Nanobody substitutions at a site on replication factor A protein 3

A glutamate on a short helix stands out at this site on replication factor A protein 3 from Brettanomyces. The starting binder, a nanobody, gathers its CDR2 loop around that residue and lays CDR3 along neighbouring strands. Nothing here was measured in a laboratory: every structure is computed, and every effect is judged from a modelled interface.

Target sequence: MEAIRVNAKYIEQFPNRTVKVIGKLENFDASSKTGVLQSNGVVNLKFPANSPSYTKGKWYEFVATVDGTDSSLKVIEGVDMGDKLNEKAVNKMVDLCHKFPELFYDKSVSA

Starting nanobody: QVQLVESGGGLVQAGGSLRLACIASGRTFSDYSMAWFRQAPGKEREFVAAISRLGRFTYYGESVKGRFTISRDNAKNTVYLQMNRLKPEDTAVYFCAAFAGSTSNVGSPYVLFFWGQGTQVTVSS

A model of the two together, with the target as the first chain:
Amino acid sequence: MEAIRVNAKYIEQFPNRTVKVIGKLENFDASSKTGVLQSNGVVNLKFPANSPSYTKGKWYEFVATVDGTDSSLKVIEGVDMGDKLNEKAVNKMVDLCHKFPELFYDKSVSA
Amino acid sequence: QVQLVESGGGLVQAGGSLRLACIASGRTFSDYSMAWFRQAPGKEREFVAAISRLGRFTYYGESVKGRFTISRDNAKNTVYLQMNRLKPEDTAVYFCAAFAGSTSNVGSPYVLFFWGQGTQVTVSS
Repeated sequence: MEAIRVNAKYIEQFPNRTVKVIGKLENFDASSKTGVLQSNGVVNLKFPANSPSYTKGKWYEFVATVDGTDSSLKVIEGVDMGDKLNEKAVNKMVDLCHKFPELFYDKSVSA
Repeated sequence: QVQLVESGGGLVQAGGSLRLACIASGRTFSDYSMAWFRQAPGKEREFVAAISRLGRFTYYGESVKGRFTISRDNAKNTVYLQMNRLKPEDTAVYFCAAFAGSTSNVGSPYVLFFWGQGTQVTVSS
């Protein structure tokens, strides 16, 4: 099943689902394996014990499962997205994915 | 941008109840998680309760857990705080706040809040 694109606005709708999120990392705590991502609002991240370190201030895409109790994201993997992302454009893209799911999901699944 | 107006404060005897309301202006009320904070004279602002944008998750400060209930009605752009078994220690100005993010983030220094003006609650012995 293809991961649903979310941000802070949509995450609570998908408890226990695998999601993907783009945002700017505000904090990474290696000792507690937690982080804070800005993605149209605050998103809490939980990293596995064997995760790489991530850099505060960089943009990432994380694939994660949504914790059904508090909507934090249990990170599966993360990819450095560079530093040229437009925050407003990313937020609008996510809104469009939820407004017109048939354009994004059907196309991904059937193609 | 959201503007918030609280109501329902007043004077009440210890053991009594009050229901606070916070009405938001703007078409984007349902995009925000909502919270109540309070501030007693000479003290720092204290977290009271939070509710997620769809109402699925609630979170309470330890001093009010079991006595206060937060709820929201997105059709009326309103968040409520039902306060039961009030104590003199609950005396404070109560502030409504809006933020983007989950309720588990409400204590995070990374959260940006939009604040109401506050409503006074006074609990007498």

Residues are numbered sequentially along each chain, not by an antibody scheme. All substitutions are in the binder, and each candidate is compared with the baseline, the best design up to that point.

Does Y110P enhance binding to the target?

Prediction: No, it greatly reduces binding. In CDR3, Y110 rests against the target's E26, N27 and V36, and its backbone hydrogen-bonds to Q38. The proline candidate cannot be placed reliably. Proline removes the ring, lacks a backbone NH and constrains the loop, any of which could contribute. The starting design remains the baseline.

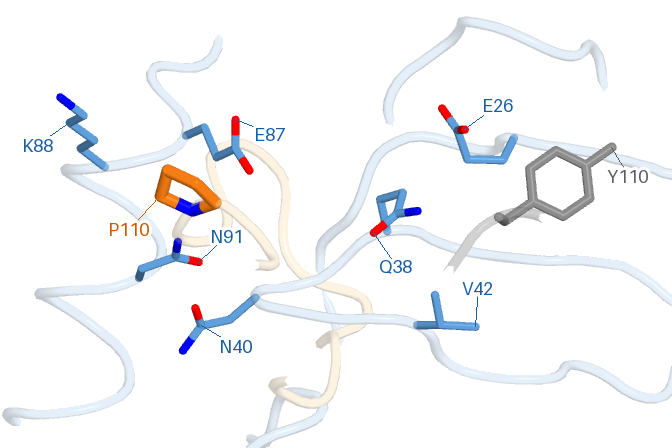
Y110P laid onto the earlier pose near target E26, Q38 and V42, with the old side chain gray, the new one orange and target residues blue. Each close-up shows one of several predicted models, with close polar atoms joined by dashes; the text follows the consensus of the predictions, so the two can differ.

Does A100E strengthen or weaken the complex?

Prediction: It weakens it. A100 in CDR3 forms a backbone-to-backbone hydrogen bond with the target's strand residue V42. With glutamate, the model finds no dependable arrangement of the complex. A backbone bond needs no particular side chain, so the original contact does not explain the loss. The substitution is dropped.

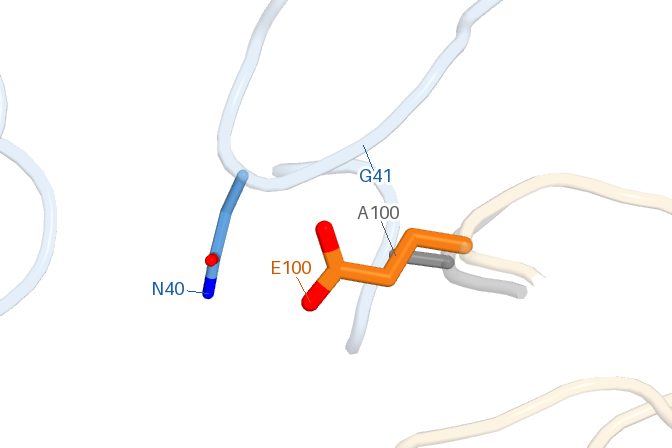
A100E beside target N40 and G41.

Relative to the baseline, is F57K/Y110F a tighter or a looser binder?

Prediction: Much looser. F57 in CDR2 lies against the target's E12, G68 and T69, while Y110 covers E26, N27 and V36. This candidate trades the first ring for a flexible, charged chain and takes the hydroxyl off the second, and its placement becomes uncertain. Neither change can be blamed separately, and neither is kept.

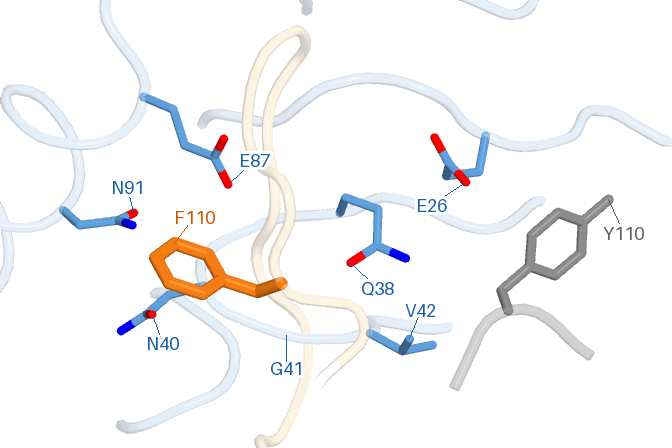
The Y110F part of the candidate, laid onto the earlier pose near target E26, Q38 and V42.

If we swap in R56S, does the binder hold onto the target any differently?

Prediction: Not really; the hold is about the same. R56 in CDR2 hydrogen-bonds to the backbone of target E12 and leans on P15. The short serine keeps no consistent contact, which suggests that the arginine's interactions are dispensable here. With no gain, the baseline keeps R56.

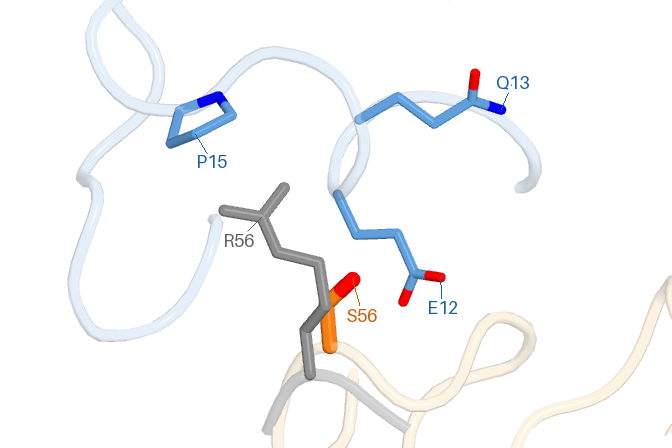
R56S near target E12, Q13 and P15.

Rank G101Y against the baseline: which binds more strongly?

Prediction: The baseline, by a wide margin. G101 in CDR3 only grazes the target's A8 and V42, and the tyrosine candidate has no trustworthy docked position. There may be no room for a ring where the loop passes the target, or the loop may need glycine's flexibility. Glycine stays.

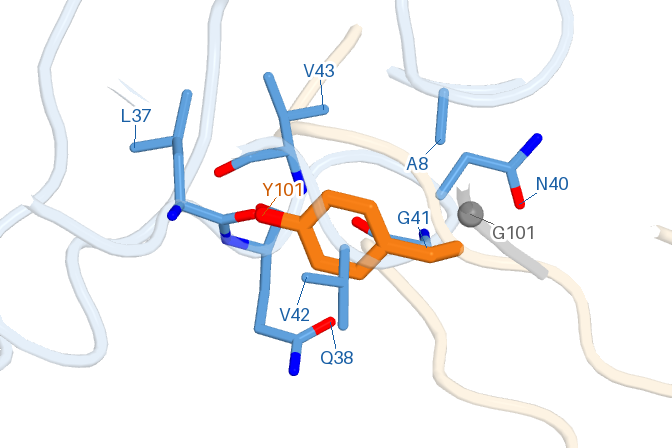
G101Y laid onto the earlier pose near target A8, V42 and V43.

Suppose S104D were introduced. What would happen to binding?

Prediction: It would probably weaken sharply. S104 in CDR3 hydrogen-bonds to the target's N44 and to the backbone of D70. With aspartate, the model no longer settles on a pose. A plausible reason is that the new carboxylate would sit close to the acidic D70 and could not donate a hydrogen bond as serine does. It is not adopted.

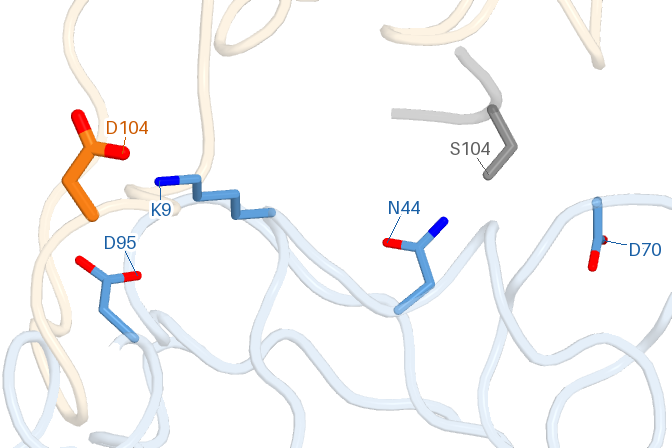
S104D laid onto the earlier pose near target N44 and D70.

Does F57M enhance binding?

Prediction: No, binding is essentially unaltered. Methionine still meets target E12 but gives up the ring's contacts with G68 and T69. Elsewhere in the binder, L54 and R56 lose interactions with E12, while T103 gains hydrogen bonds to it and S104 settles against D70. These shifts may offset one another. F57 is retained.

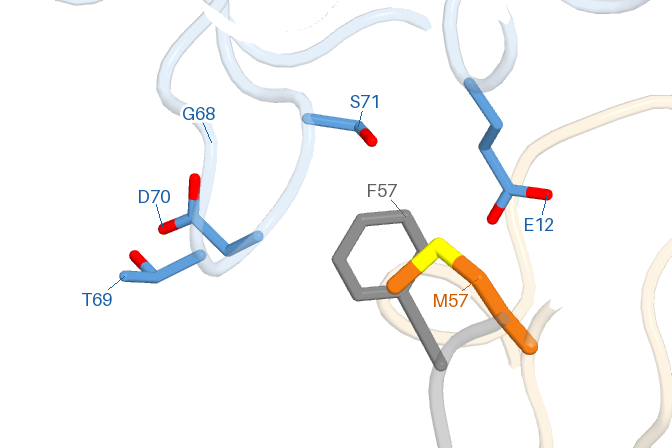
F57M near target E12, G68 and T69.

Does S52N/A100F strengthen or weaken the complex?

Prediction: It does neither. In CDR2, asparagine preserves the hydrogen bond from position 52 to target E12. In CDR3, F100 touches target N40, but the backbone bond to V42 is gone. Binder residues L54 and R56 again lose interactions with E12, and S102 and T103 pick some up. The pair seems to redistribute contacts without net benefit and is set aside.

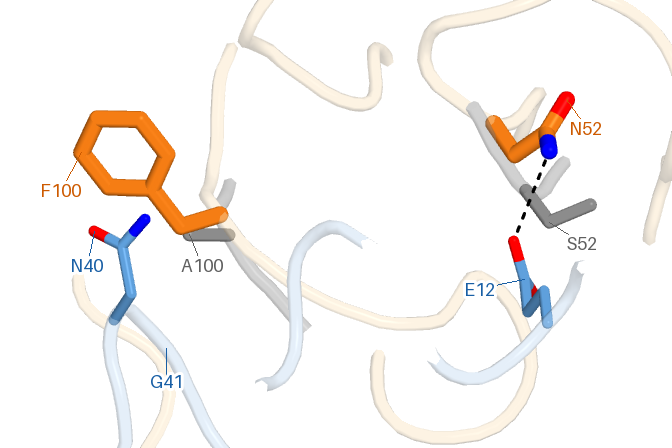
S52N and A100F with target E12, N40 and G41.

Relative to the baseline, is L112T a tighter or a looser binder?

Prediction: Tighter. Neither leucine nor threonine at this CDR3 position makes lasting contact with the target, so the contacts do not explain the gain. A smaller, more polar residue might influence how the loop sits, but that is conjecture. L112T joins the baseline.

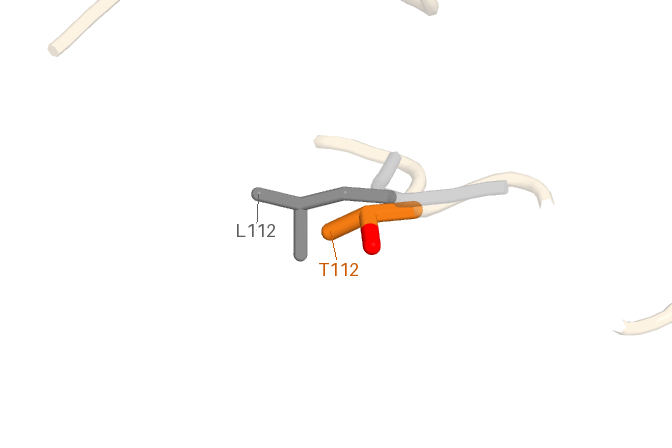
L112T, with no target residue close enough to be drawn.

If we swap in G55L, does the binder hold on any differently?

Prediction: Yes, its hold loosens. Position 55 in CDR2 only brushes target E12, as either glycine or leucine, so its contacts offer no explanation. Glycine allows backbone angles that leucine disfavors, and the turn that presents the binder's R53, L54 and R56 may depend on them. The baseline keeps glycine.

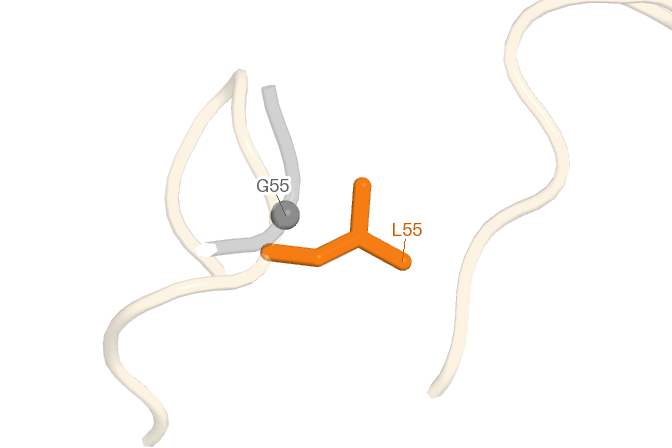
G55L, with no target residue near enough to appear.

Rank N105A against the baseline: which binds more strongly?

Prediction: The candidate appears stronger. N105 in CDR3 lies against target V42 and hydrogen-bonds to N44; alanine keeps only the V42 contact. Nearby, the binder's backbone gains hydrogen bonds, from S102 to the V42 backbone and from S104 to N44. Binder D31 no longer nestles against target K9, and Y110 loses its backbone bond to Q38. The smaller side chain may let CDR3 align better with the target strand, outweighing those losses. N105A is carried forward alongside L112T.

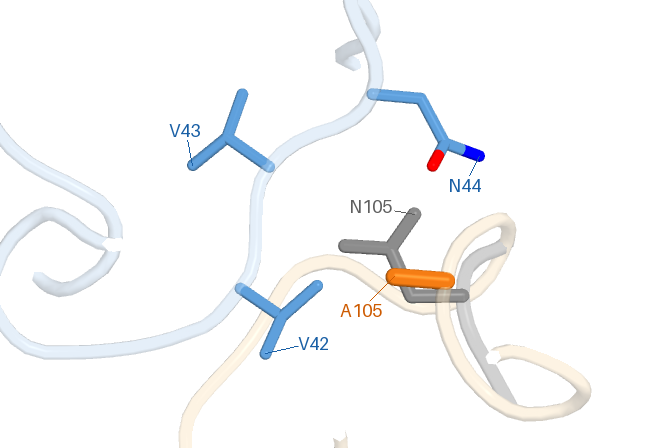
N105A beside target V42, V43 and N44.

Suppose F57L/Y110F were introduced. What would happen to binding?

Prediction: It would probably weaken. In this baseline, F57 spans the target's E12, G68, T69 and S71, whereas leucine reaches only D70. F110 keeps the ring contacts with target E26, N27 and V36 but lacks the hydrogen bond that Y110 now makes to the E26 backbone. Both positions give something up, so the cost cannot be assigned to one. The pair is rejected.

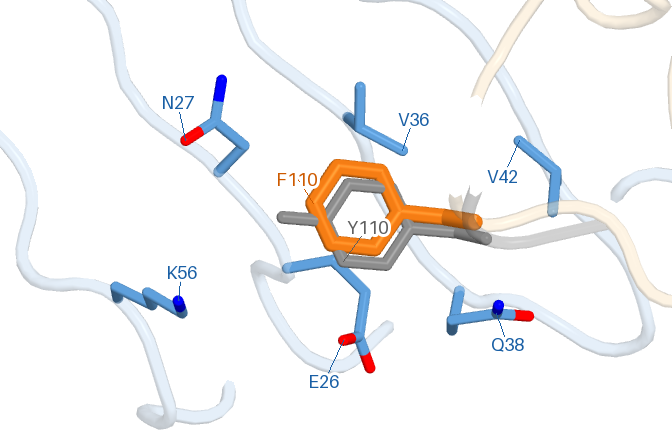
The Y110F part of the candidate beside target E26, N27 and V36.

Does A100E enhance binding on the baseline carrying N105A/L112T?

Prediction: No, binding is about unchanged. Glutamate keeps alanine's backbone hydrogen bond with target V42. The same substitution was unfavorable in the starting design, so its effect seems to depend on the surrounding loop, which may now be better anchored. Alanine stays.

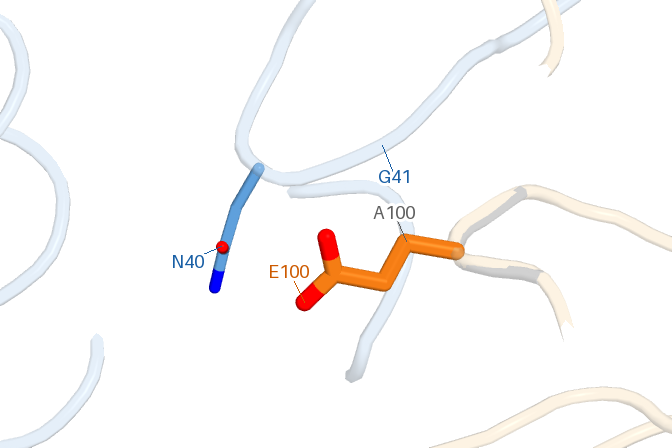
A100E next to target N40 and G41.

Does S102T/T103V strengthen or weaken the complex?

Prediction: It strengthens it. In CDR3, T102 preserves serine's backbone bond with target V42 and adds contacts with I11 and S71, as might be expected from an extra methyl group filling space. Position 103 only skims target D70, before and after. The visible gain is at 102, but valine could also shape the loop, and neither substitution is tested alone. Both enter the baseline.

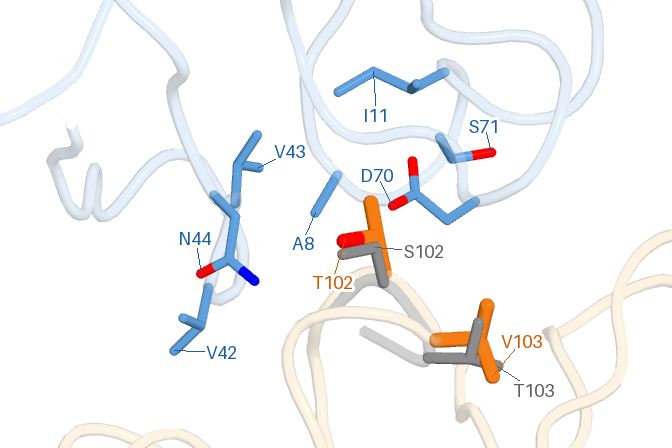
S102T and T103V near target I11, V42, D70 and S71.

Relative to the baseline, is L54E a tighter or a looser binder?

Prediction: Looser. L54 in CDR2 rests against the target's E12 and Q13, and its backbone hydrogen-bonds to E12. Glutamate replaces all this with a hydrogen bond to Q13, and the neighbouring binder residue R53 loses its own backbone bond to E12. Repulsion between the glutamates, together with the loss of leucine's nonpolar surface, probably unsettles the loop. Leucine is kept.

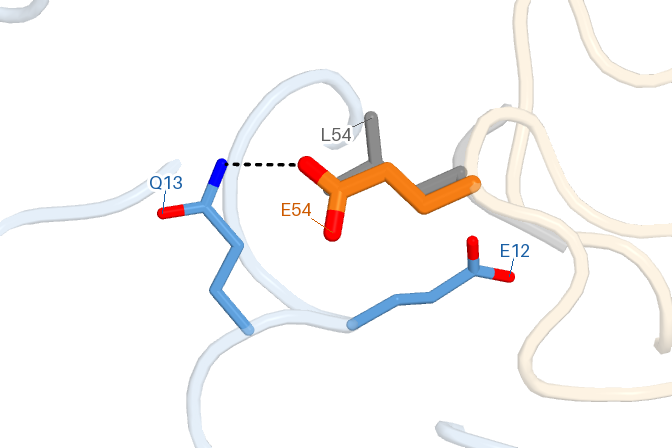
L54E beside target E12 and Q13.

If we swap in S104N, does the binder hold on any differently?

Prediction: Not really; it holds much as before. Like serine, asparagine sits against target D70 and hydrogen-bonds to its backbone, while the binder's backbone still bonds to N44. Asparagine is close to aspartate in size but is neutral and can donate hydrogen bonds. That points to chemistry more than bulk as the trouble with S104D, although the baselines differ. Serine remains.

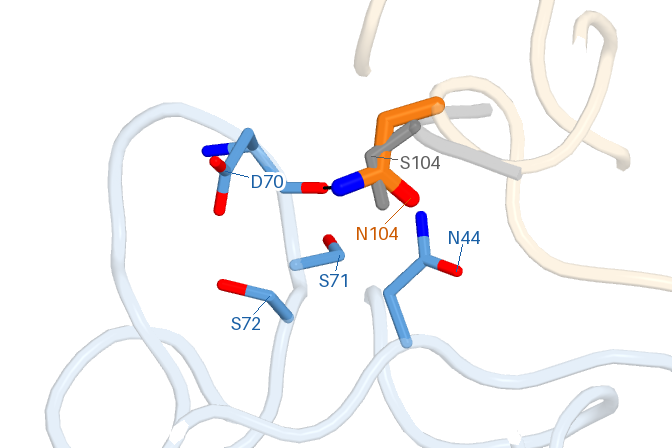
S104N near target N44, D70 and S71.

Rank Y110F alone against the baseline: which binds more strongly?

Prediction: Neither; they look equivalent. Both rings cover the target's E26, N27 and V36, and the tyrosine makes no hydrogen bond in this baseline. The ring therefore seems to matter more than the hydroxyl. This casts suspicion on F57K and F57L in the earlier pairs, without settling the matter, since those had different baselines. Y110 is retained.

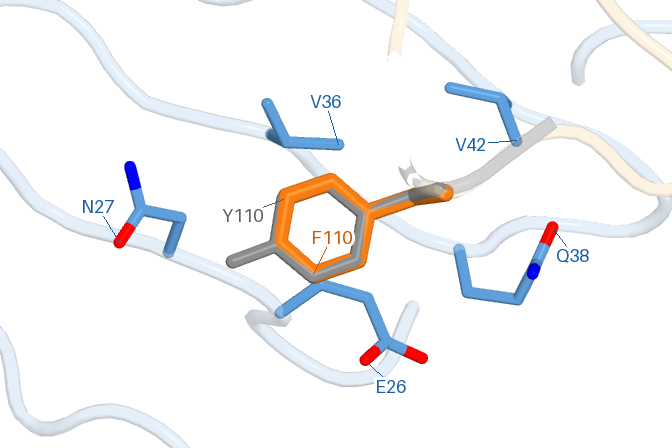
Y110F against target E26, N27 and V36.

The best design overall carries S102T/T103V/N105A/L112T, all in CDR3. It is predicted to bind far better than the starting nanobody, though its modelled interface is only moderately confident.

Final nanobody: QVQLVESGGGLVQAGGSLRLACIASGRTFSDYSMAWFRQAPGKEREFVAAISRLGRFTYYGESVKGRFTISRDNAKNTVYLQMNRLKPEDTAVYFCAAFAGTVSAVGSPYVTFFWGQGTQVTVSS

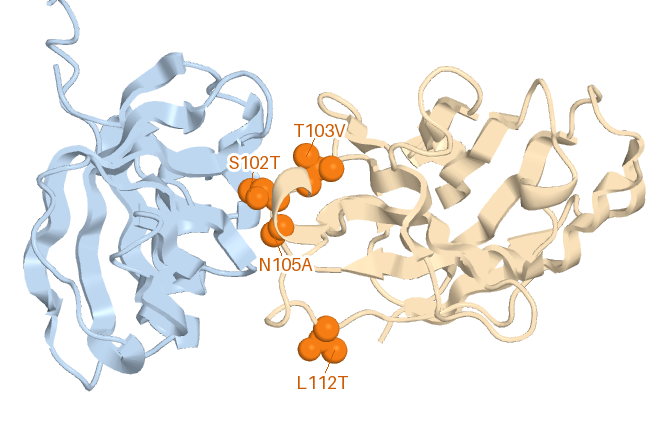
The final complex, with the target pale blue, the binder pale orange and the side chains that differ from the start shown as orange spheres.

What does this target want from a binder?

Around target E12, the predictions favor a CDR2 with a hydrogen-bonding side chain at 52, leucine at 54 and glycine at 55, with the backbones of R53, L54 and R56 bonding to the glutamate. The R56 side chain looks optional. Position 57 suits phenylalanine against target G68 and T69, and tolerates methionine.

Along target V42 and N44, they favor a compact CDR3 that bonds through its backbone at 100, 102 and 104. That means glycine at 101, the threonine and valine pair at 102 and 103, a neutral hydrogen-bond donor at 104 and a small alanine at 105. Binder V111 also lies against V42, an aromatic ring at 110 covers target E26, N27 and V36, and threonine is preferred to leucine at 112 despite making no lasting contact.

The predictions argue against acidic side chains at 54 and 104, beside the target's E12 and D70, against bulk in place of the glycines at 55 and 101, and against proline at 110. Lysine or leucine at 57 is suspect, while glutamate at 100 is at best neutral.